# Reading an antibody interface on a YbaY family lipoprotein

The surface in this story is a patch of strands and loops on a YbaY family lipoprotein from Bradyrhizobium, where small hydrophobic side chains mingle with aromatics and arginines. An antibody Fv covers it with both chains. All structures and outcomes here come from computation, and none has been checked at the bench.

Target sequence, possibly a single domain: MEITGTLRVTDRGEVGALRGIVRLEDVTLADARSRVIATGPIVLQQGEDEGRFSISIPDDIERRAQYILSARLEGEHLQTGRACVFGTVVAYPWQPHDPPQDHLIVARRWTRQSN

Starting Fv: VH: QVQLQQSGAELVKPGASVKLSCKASGYTLTDAIMYWVKQRPGQGLEWIGEIFFEFADTNFNEKFKSKATLTVDKSSSTAYMQLSSLTSEDSAVYYCTRLHPKMYWGQGTLVTVSA VL: DIQMTQSPASLSVSVGETVTITCRASENIINLVAWYQQKQGKSPQLLVYASSRLKDGVPSRFSGSGSGTQYSLKINSLQSEDFGSYYCQHMFTLPYTFGGGTKLEIK

Backbone model:
């Protein structure tokens, strides 16, 4: 079973290629850490604001749980070479009944301009 | 249940400052993001700014950049907003909202600025 | 900043009618729209996210739609508990601005 979609990055700035992962997380327990169910790689080349992702999920996924899609990516500032971290900033809830395709998630820079 | 518990109502004089708190129940999330919203009586909603718990980085609506200061205490899972140089225009209910992993709203804190 | 122009500002309707509230964004926001209901004296509550996805527990008579710059919240077969104020918000680029709101009154 596959979840597919697009990760878009806003506020890219002068950062090179971005590499990271997209996660499906179980967030049912509000007072506990989320549990990562599955991941998929994501790469945005320099100058690309979008990348495609695919996540393989278990066929026996718990249907009563609450899930989100999330992402974390890293790249380097073109001028300084310092690490920059990007990630999703709002919840992207996912349900087992959702269409498997055409999910859109948006990531923004988490780190202020690292020096 | 996750709850955002906001500090109690404030009655303050013009020119003073006030510091509002928003405590999240449960554990501290490294990727948690808290944002704040202003609502004047009988008016709509205005987005003030946000803070990332992991990095303590902030982003603001330009309108509020010189009015509000955001901080976090990760050990207590508490976000703070300080409003400075208060005027009658700052009289409002202020909400905190956690976006990630799931969205929750605090109950609001009423701030009244009166001579 | 991206402006969200919400209409109508207020609406008076009878139970059982269908209501449509619209938001126009000043630029493409790629379906990153949330809709909220606010009852008097309460915090806003999320109804719809990502333009058309219903939050768990929200009645199916609520639906969201739209793309690009035009978005709508529709309430079919309005119930008495649906009165209150409604807001859209975009979640694309900072700042995350809200529409001006719609006060829904029951005749």
């Amino acid at each position: 079973m596959e979840i597919t979609g697009t990760l878009r990055v806003t506020d890219r700035g002068e950062v090179g290629a971005l590499r990271g992962i997209v996660r499906l997380e179980d967030v049912t327990l509000a007072d506990a850490r989320s549990r990562v169910i599955a991941t998929g790689p994501i790469v945005l080349q320099q100058g690309e604001d979008e990348g495609r992702f695919s996540i393989s999920i278990p066929d026996d996924i718990e249907r009563r749980a609450q899930y989100i899609l999330s992402a974390r990516l890293e790249g380097e500032h073109l001028q300084t070479g310092r690490a920059c971290v990007f990630g999703t900033v709002v919840a992207y809830p996912w349900q087992p009944h959702d269409p498997p395709q055409d999910h859109l998630i948006v990531a923004r820079r988490w780190t202020r301009q690292s020096n | 249940q996750v709850q955002l518990q906001q500090s109690g109502a404030e009655l303050v004089k013009p020119g003073a400052s006030v510091k509002l708190s928003c405590k999240a129940s449960g554990y501290t999330l490294t990727d948690a993001i808290m944002y704040w919203v202003k609502q004047r009586p009988g008016q709509g909603l205005e987005w003030i700014g946000e803070i990332f718990f992991e990095f303590a980085d902030t982003n603001f609506n330009e309108k509020f950049k010189s009015k509000a200061t955001l901080t976090v205490d990760k050990s207590s899972s508490t976000a703070y907003m300080q409003l400075s140089s208060l005027t009658s225009e700052d009289s409002a209910v202020y909400y905190c909202t956690r976006l990630h992993p799931k969205m929750y709203w605090g109950q609001g804190t009423l701030v009244t600025v009166s001579a | 900043d991206i402006q969200m122009t919400q209409s109508p500002a207020s609406l008076s309707v009878s139970v059982g009618e269908t209501v449509t509230i619209t938001c126009r964004a000043s630029e493409n926001i790629i379906n990153l729209v949330a809709w909220y209901q606010q009852k008097q004296g309460k915090s806003p509550q999320l109804l719809v996210y990502a333009s058309s996805r219903l939050k768990d527990g929200v009645p199916s008579r609520f639906s969201g739609s739209g793309s690009g710059t035009q978005y709508s919240l529709k309430i079919n077969s309005l119930q008495s508990e649906d009165f209150g104020s409604y807001y859209c918000q975009h979640m694309f680029t900072l700042p995350y601005t809200f529409g001006g709101g719609t006060k829904l009154e029951i005749k």

Residues are numbered sequentially along each chain, not by an antibody scheme. Each mutant is built on and compared with the template, the best design so far.

1. Does heavy-chain G26A carry a binding penalty? Prediction: none, and no bonus either. This CDR-H1 glycine only grazes target D31, and the alanine finds no lasting contact. Nearby, heavy-chain D31 gains a salt bridge to target R72, with no evident benefit. The template stays.

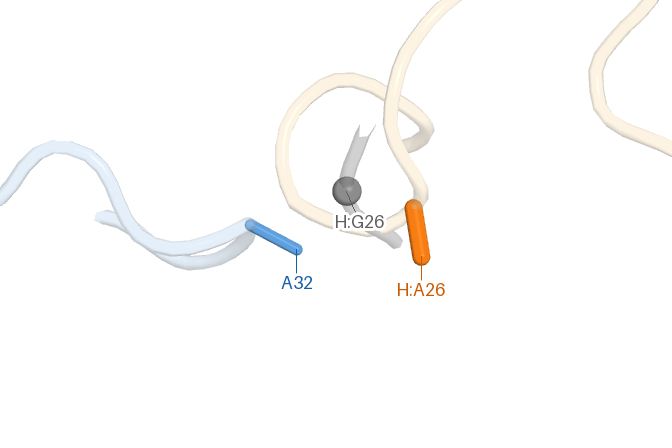
Heavy-chain G26A near target A32, with the old binder laid onto the new pose; in close-ups the old side chain is gray, the new one orange and target residues blue. Dashes in these pictures mark polar contacts in a single prediction; some don't hold up in repeat predictions, and the text doesn't count them.

2. Should heavy-chain D31S bind worse than the template? Prediction: no, about the same. The CDR-H1 aspartate rests against target W110, and the smaller serine lets go. Meanwhile, heavy-chain H100 replaces heavy-chain F52 against target V89. The aspartate's contact looks dispensable, but the template is unchanged.

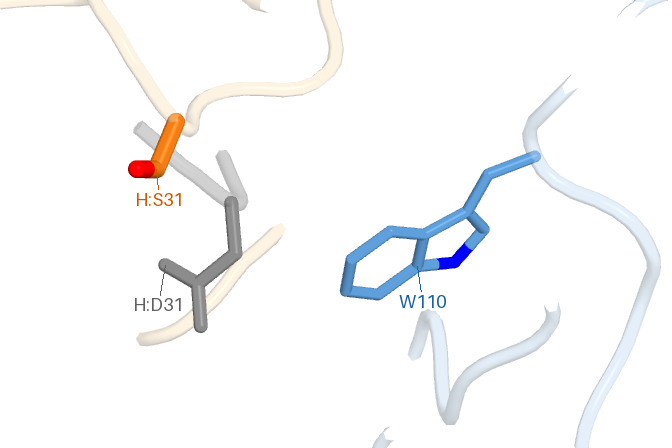
Heavy-chain D31S beside target W110.

3. Would light-chain T93R be worth keeping? Prediction: not especially, as binding barely changes. The CDR-L3 threonine lies against target T10, whereas the long, flexible arginine settles on no partner. Light-chain D56 picks up a contact with target Q66. We keep the threonine.

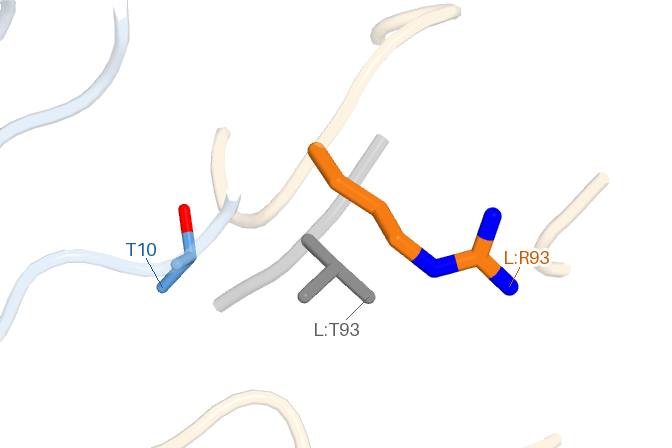
Light-chain T93R beside target T10.

4. What happens to binding with heavy-chain K102F/light-chain I30R? Prediction: it probably deteriorates sharply. In the template, the CDR-H3 lysine lies along target V27 and hydrogen-bonds to target Q66, while the CDR-L1 isoleucine meets target R8 and L104. The mutant cannot be placed reliably, so its contacts are unknown. Phenylalanine cannot make that hydrogen bond, and a new arginine might repel target R8, but neither mutation can be blamed alone. Both are dropped.

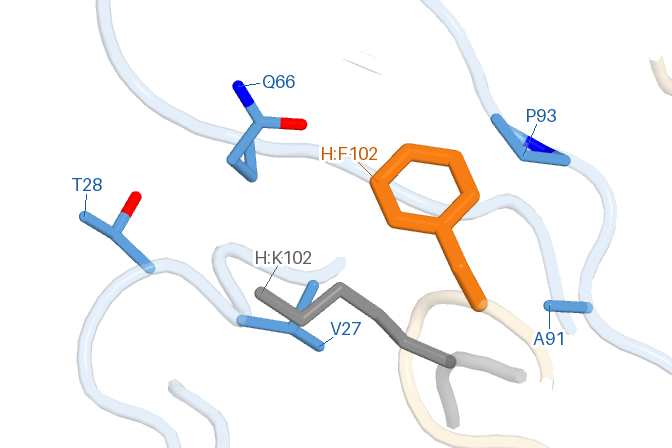
Heavy-chain K102F with target V27, T28, Q66, A91 and P93.

5. Is heavy-chain L99W/Y104W an improvement on the template? Prediction: no, roughly equal. At CDR-H3 position 99, tryptophan keeps the leucine's contact with target V90 but loses its backbone hydrogen bond to target A91. At position 104, either ring merely brushes target A30. The extra bulk finds no new surface to cover, and the template stands.

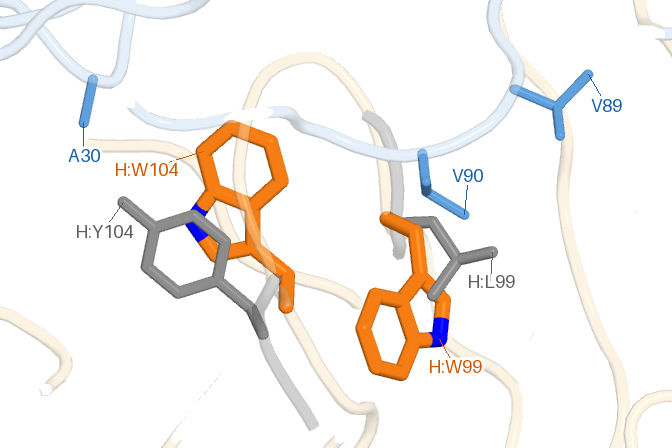
Heavy-chain L99W/Y104W with target A30, V89 and V90.

6. Any binding penalty from light-chain Y49K? Prediction: yes, a penalty. This framework tyrosine sits against target P93, and so does the lysine, so the contacts alone do not explain the drop. A flat aromatic face is plausibly a better partner for a proline ring than a flexible, charged chain. The tyrosine stays.

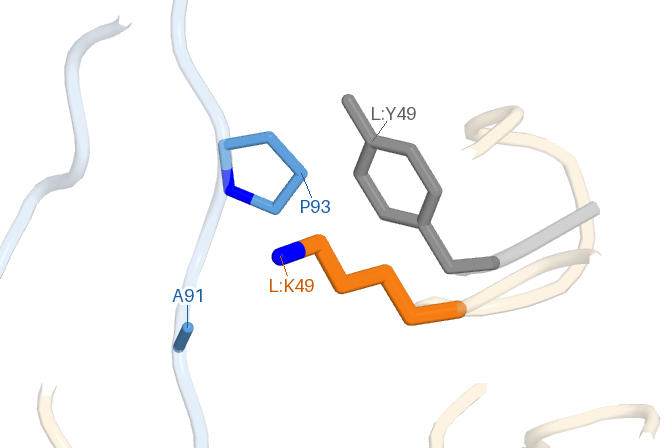
Light-chain Y49K with target A91 and P93.

7. Should we expect light-chain R53H to bind worse than the template? Prediction: no, it should bind better. The CDR-L2 arginine forms a salt bridge with target D98 and a hydrogen bond with target H103. Histidine gives up both and settles against target P93. Heavy-chain L99 and H100 also reach target V89, and heavy-chain Y104 hydrogen-bonds to the backbone of target A30, though the heavy-chain K102 bond to target Q66 and the light-chain L32 contact with target V106 disappear. A compact ring on the proline may be worth more than polar links that compete with water. This mutant becomes the template.

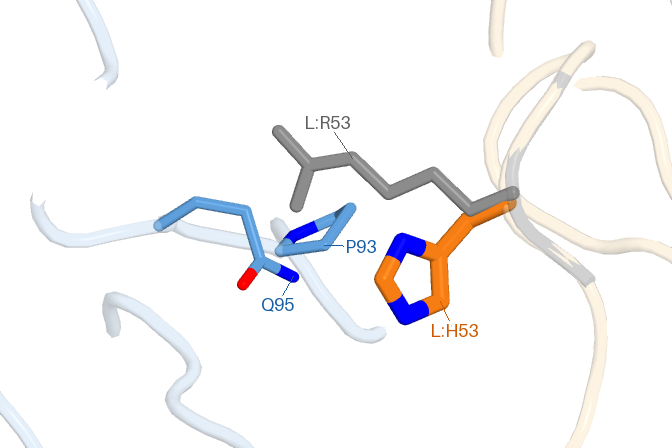
Light-chain R53H with target P93 and Q95, the old binder laid onto the new pose.

8. Would heavy-chain E54Q/K102N be worth adopting? Prediction: no, binding declines. In CDR-H2, the glutamate's salt bridge to target R72 becomes a neutral hydrogen bond. In CDR-H3, the lysine hydrogen-bonds to the backbone of target V27, which the shorter asparagine hardly reaches. Heavy-chain L99 also slips off target V90. Lost charge or lost reach could be responsible, and we carry neither mutation forward.

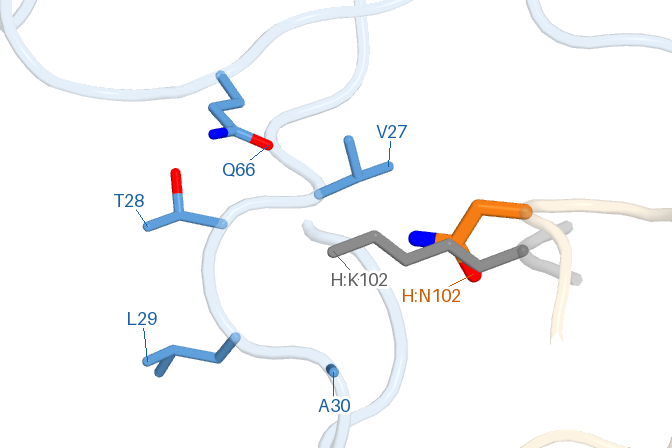
Heavy-chain K102N with target V27, T28, L29, A30 and Q66.

9. How does binding respond to heavy-chain F55G/K102I? Prediction: it probably stays level. Glycine removes a CDR-H2 ring that covers target V85, W110 and T111, while isoleucine swaps the lysine's hydrogen bond for nonpolar contact with target V27. The pose shifts: heavy-chain I33 and L99 leave target V89, and the leucine leaves target V90 too. In exchange, heavy-chain Q1, D31 and F52 engage target D31, R72 and V85, respectively. Gains and losses seem to cancel, so the template holds.

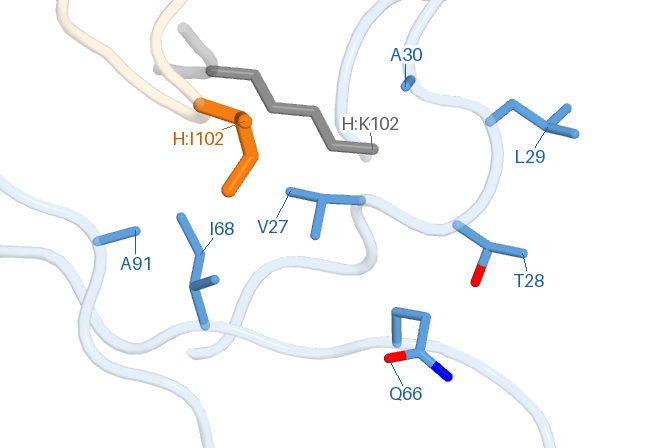
Heavy-chain K102I with target V27, A30, Q66, I68 and A91 among the surrounding residues.

10. Does heavy-chain P101H/light-chain F92Y improve on the template? Prediction: yes, it does. The CDR-H3 proline only skims target I68, whereas histidine nestles against both target I68 and V27. In CDR-L3, tyrosine keeps the phenylalanine's contact with target T10, adds target V106 and hydrogen-bonds to target R8, a natural job for its hydroxyl. Heavy-chain V2, Y27 and K102 gain hydrogen bonds to target D31, R33 and Q66, while heavy-chain H100 leaves target V89. Both new side chains appear to fit better, though their shares cannot be separated. The pair enters the template.

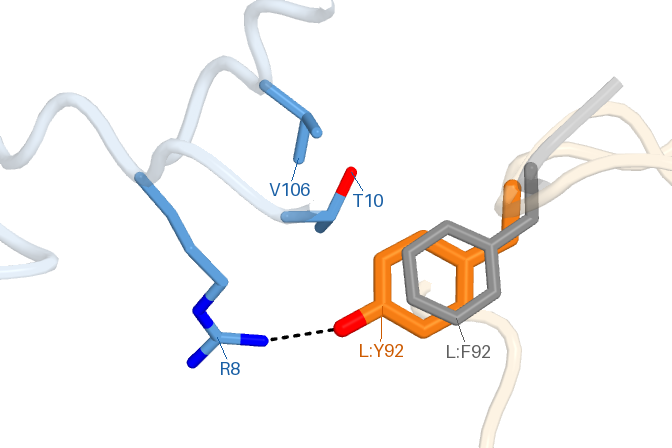
Light-chain F92Y with target R8, T10 and V106.

11. Is there a binding cost to heavy-chain Y27W/K102G? Prediction: yes, there is. The CDR-H1 tyrosine lies against target A32 and R33 and hydrogen-bonds to the arginine, while the lysine touches target A30 and hydrogen-bonds to target Q66. Neither replacement holds a stable contact, and heavy-chain V2 loses its bond to target D31. The grip on this target loop seems to loosen, through either mutation or both. The template stays.

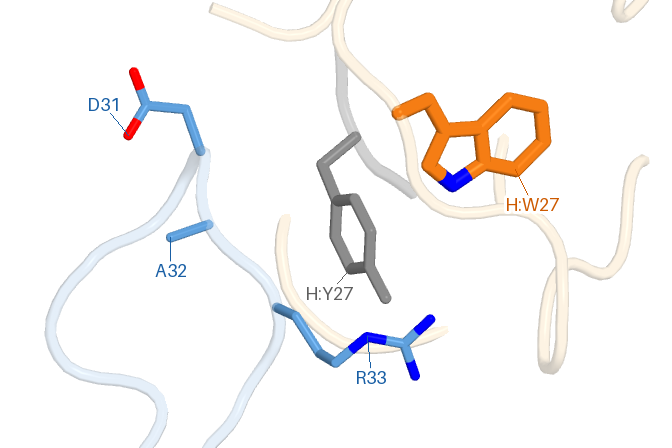
Heavy-chain Y27W with target D31, A32 and R33.

12. Is light-chain L32N likely to bind worse than the template? Prediction: yes, worse. The CDR-L1 leucine leans on target Y92, and asparagine offers that residue a hydrogen bond instead. Heavy-chain I33 and F52 gain contacts, but heavy-chain Q1, V2 and Y27 lose hydrogen bonds to target D31 and R33. The target tyrosine probably prefers a greasy neighbor, although those distant losses may also count. We keep the leucine.

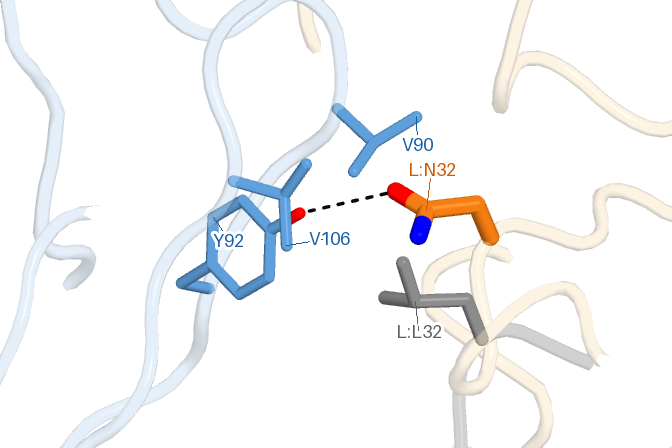
Light-chain L32N with target V90, Y92 and V106.

13. Does light-chain I30Y earn a place in the design? Prediction: not especially, since binding hardly moves. Tyrosine preserves the isoleucine's contact with target L104 and both touches and hydrogen-bonds to target R8. Light-chain Y96 also comes to rest against target R108. Why these additions bring no gain is unclear, though light-chain Y92 already serves target R8 in the template. The isoleucine remains.

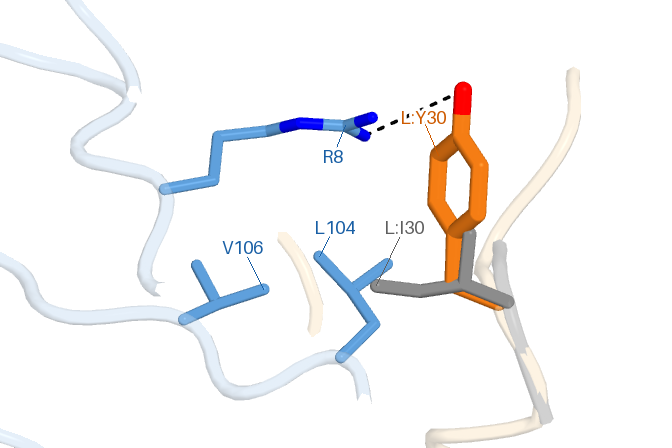
Light-chain I30Y with target R8, L104 and V106.

14. What becomes of binding with heavy-chain I33F/F55G? Prediction: it probably improves. The CDR-H1 isoleucine touches only target V89, while phenylalanine spans target V89, R108 and W110. Glycine at position 55 surrenders the contacts with target V85 and W110 and just grazes target T111. The heavy-chain V2 and Y27 hydrogen bonds go, as does the heavy-chain E54 salt bridge. A ring suits the broad faces of arginine and tryptophan, so the new phenylalanine is a plausible contributor, but neither mutation is tried alone. Both join the template.

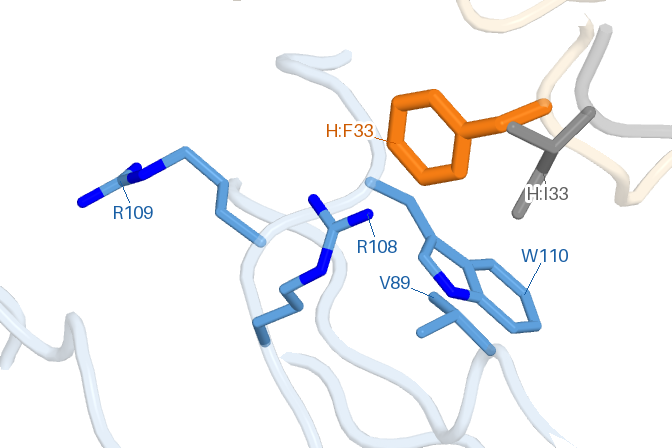
Heavy-chain I33F with target V89, R108, R109 and W110.

15. Is light-chain Y49D a step forward from the template? Prediction: no, a step backward. The tyrosine now covers target A91 and P93, and the short aspartate scarcely reaches either. Heavy-chain H101 leaves target A91 and engages target E25, while heavy-chain K102 gains target V27. As with lysine here, trading an aromatic face for a charge seems to suit this nonpolar spot poorly. The tyrosine stays.

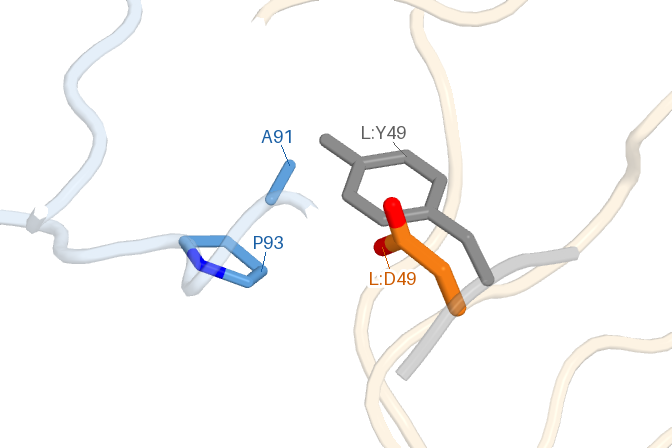
Light-chain Y49D with target A91 and P93.

The best design overall is mutant 14, carrying heavy-chain I33F/F55G/P101H and light-chain R53H/F92Y. It is predicted to bind far better than the starting Fv, with a confidently modelled interface.

Final Fv: VH: QVQLQQSGAELVKPGASVKLSCKASGYTLTDAFMYWVKQRPGQGLEWIGEIFFEGADTNFNEKFKSKATLTVDKSSSTAYMQLSSLTSEDSAVYYCTRLHHKMYWGQGTLVTVSA VL: DIQMTQSPASLSVSVGETVTITCRASENIINLVAWYQQKQGKSPQLLVYASSHLKDGVPSRFSGSGSGTQYSLKINSLQSEDFGSYYCQHMYTLPYTFGGGTKLEIK

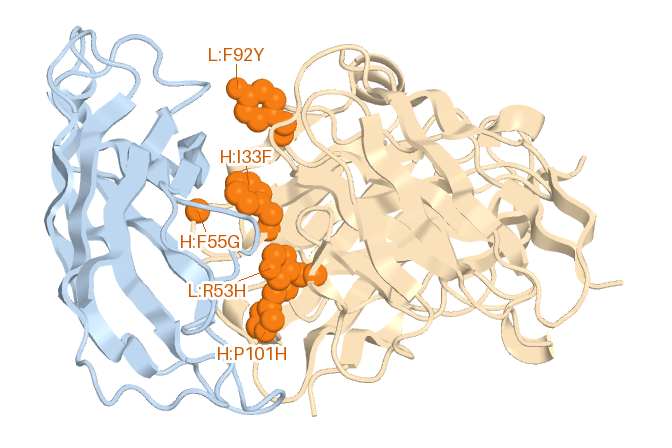
The final complex, with the target pale blue, the binder pale orange and side chains that differ from the start as orange spheres.

So what does this target want? The predictions favor rings and nonpolar side chains over its loop from V89 to P93. Light-chain Y49 and H53 cover target P93, light-chain L32 meets target Y92, and heavy-chain L99 and light-chain M91 cover target V90. The first three are the best supported, because single mutations test them.

Along the target's strands, the favored design pairs aromatics with polar partners for the arginines. Heavy-chain F33 spans target V89, R108 and W110, and light-chain Y92 hydrogen-bonds to target R8. Heavy-chain E50 and light-chain Y96 hold target R108, though neither is varied. In CDR-H3, heavy-chain H101 rests on target V27 and A91, and heavy-chain K102 reaches target Q66. Keeping that lysine is the cautious choice: no mutant replacing it comes out ahead, but each carries a second mutation.

The predictions argue against either charge at light-chain position 49, asparagine at light-chain position 32, and especially the heavy-chain K102F/light-chain I30R pair. The mutations tried at heavy-chain positions 26 and 31 and light-chain position 93 make little difference. An extra hydrogen bond or salt bridge does not guarantee a computed gain here, and close cover of the nonpolar surface looks the better guide.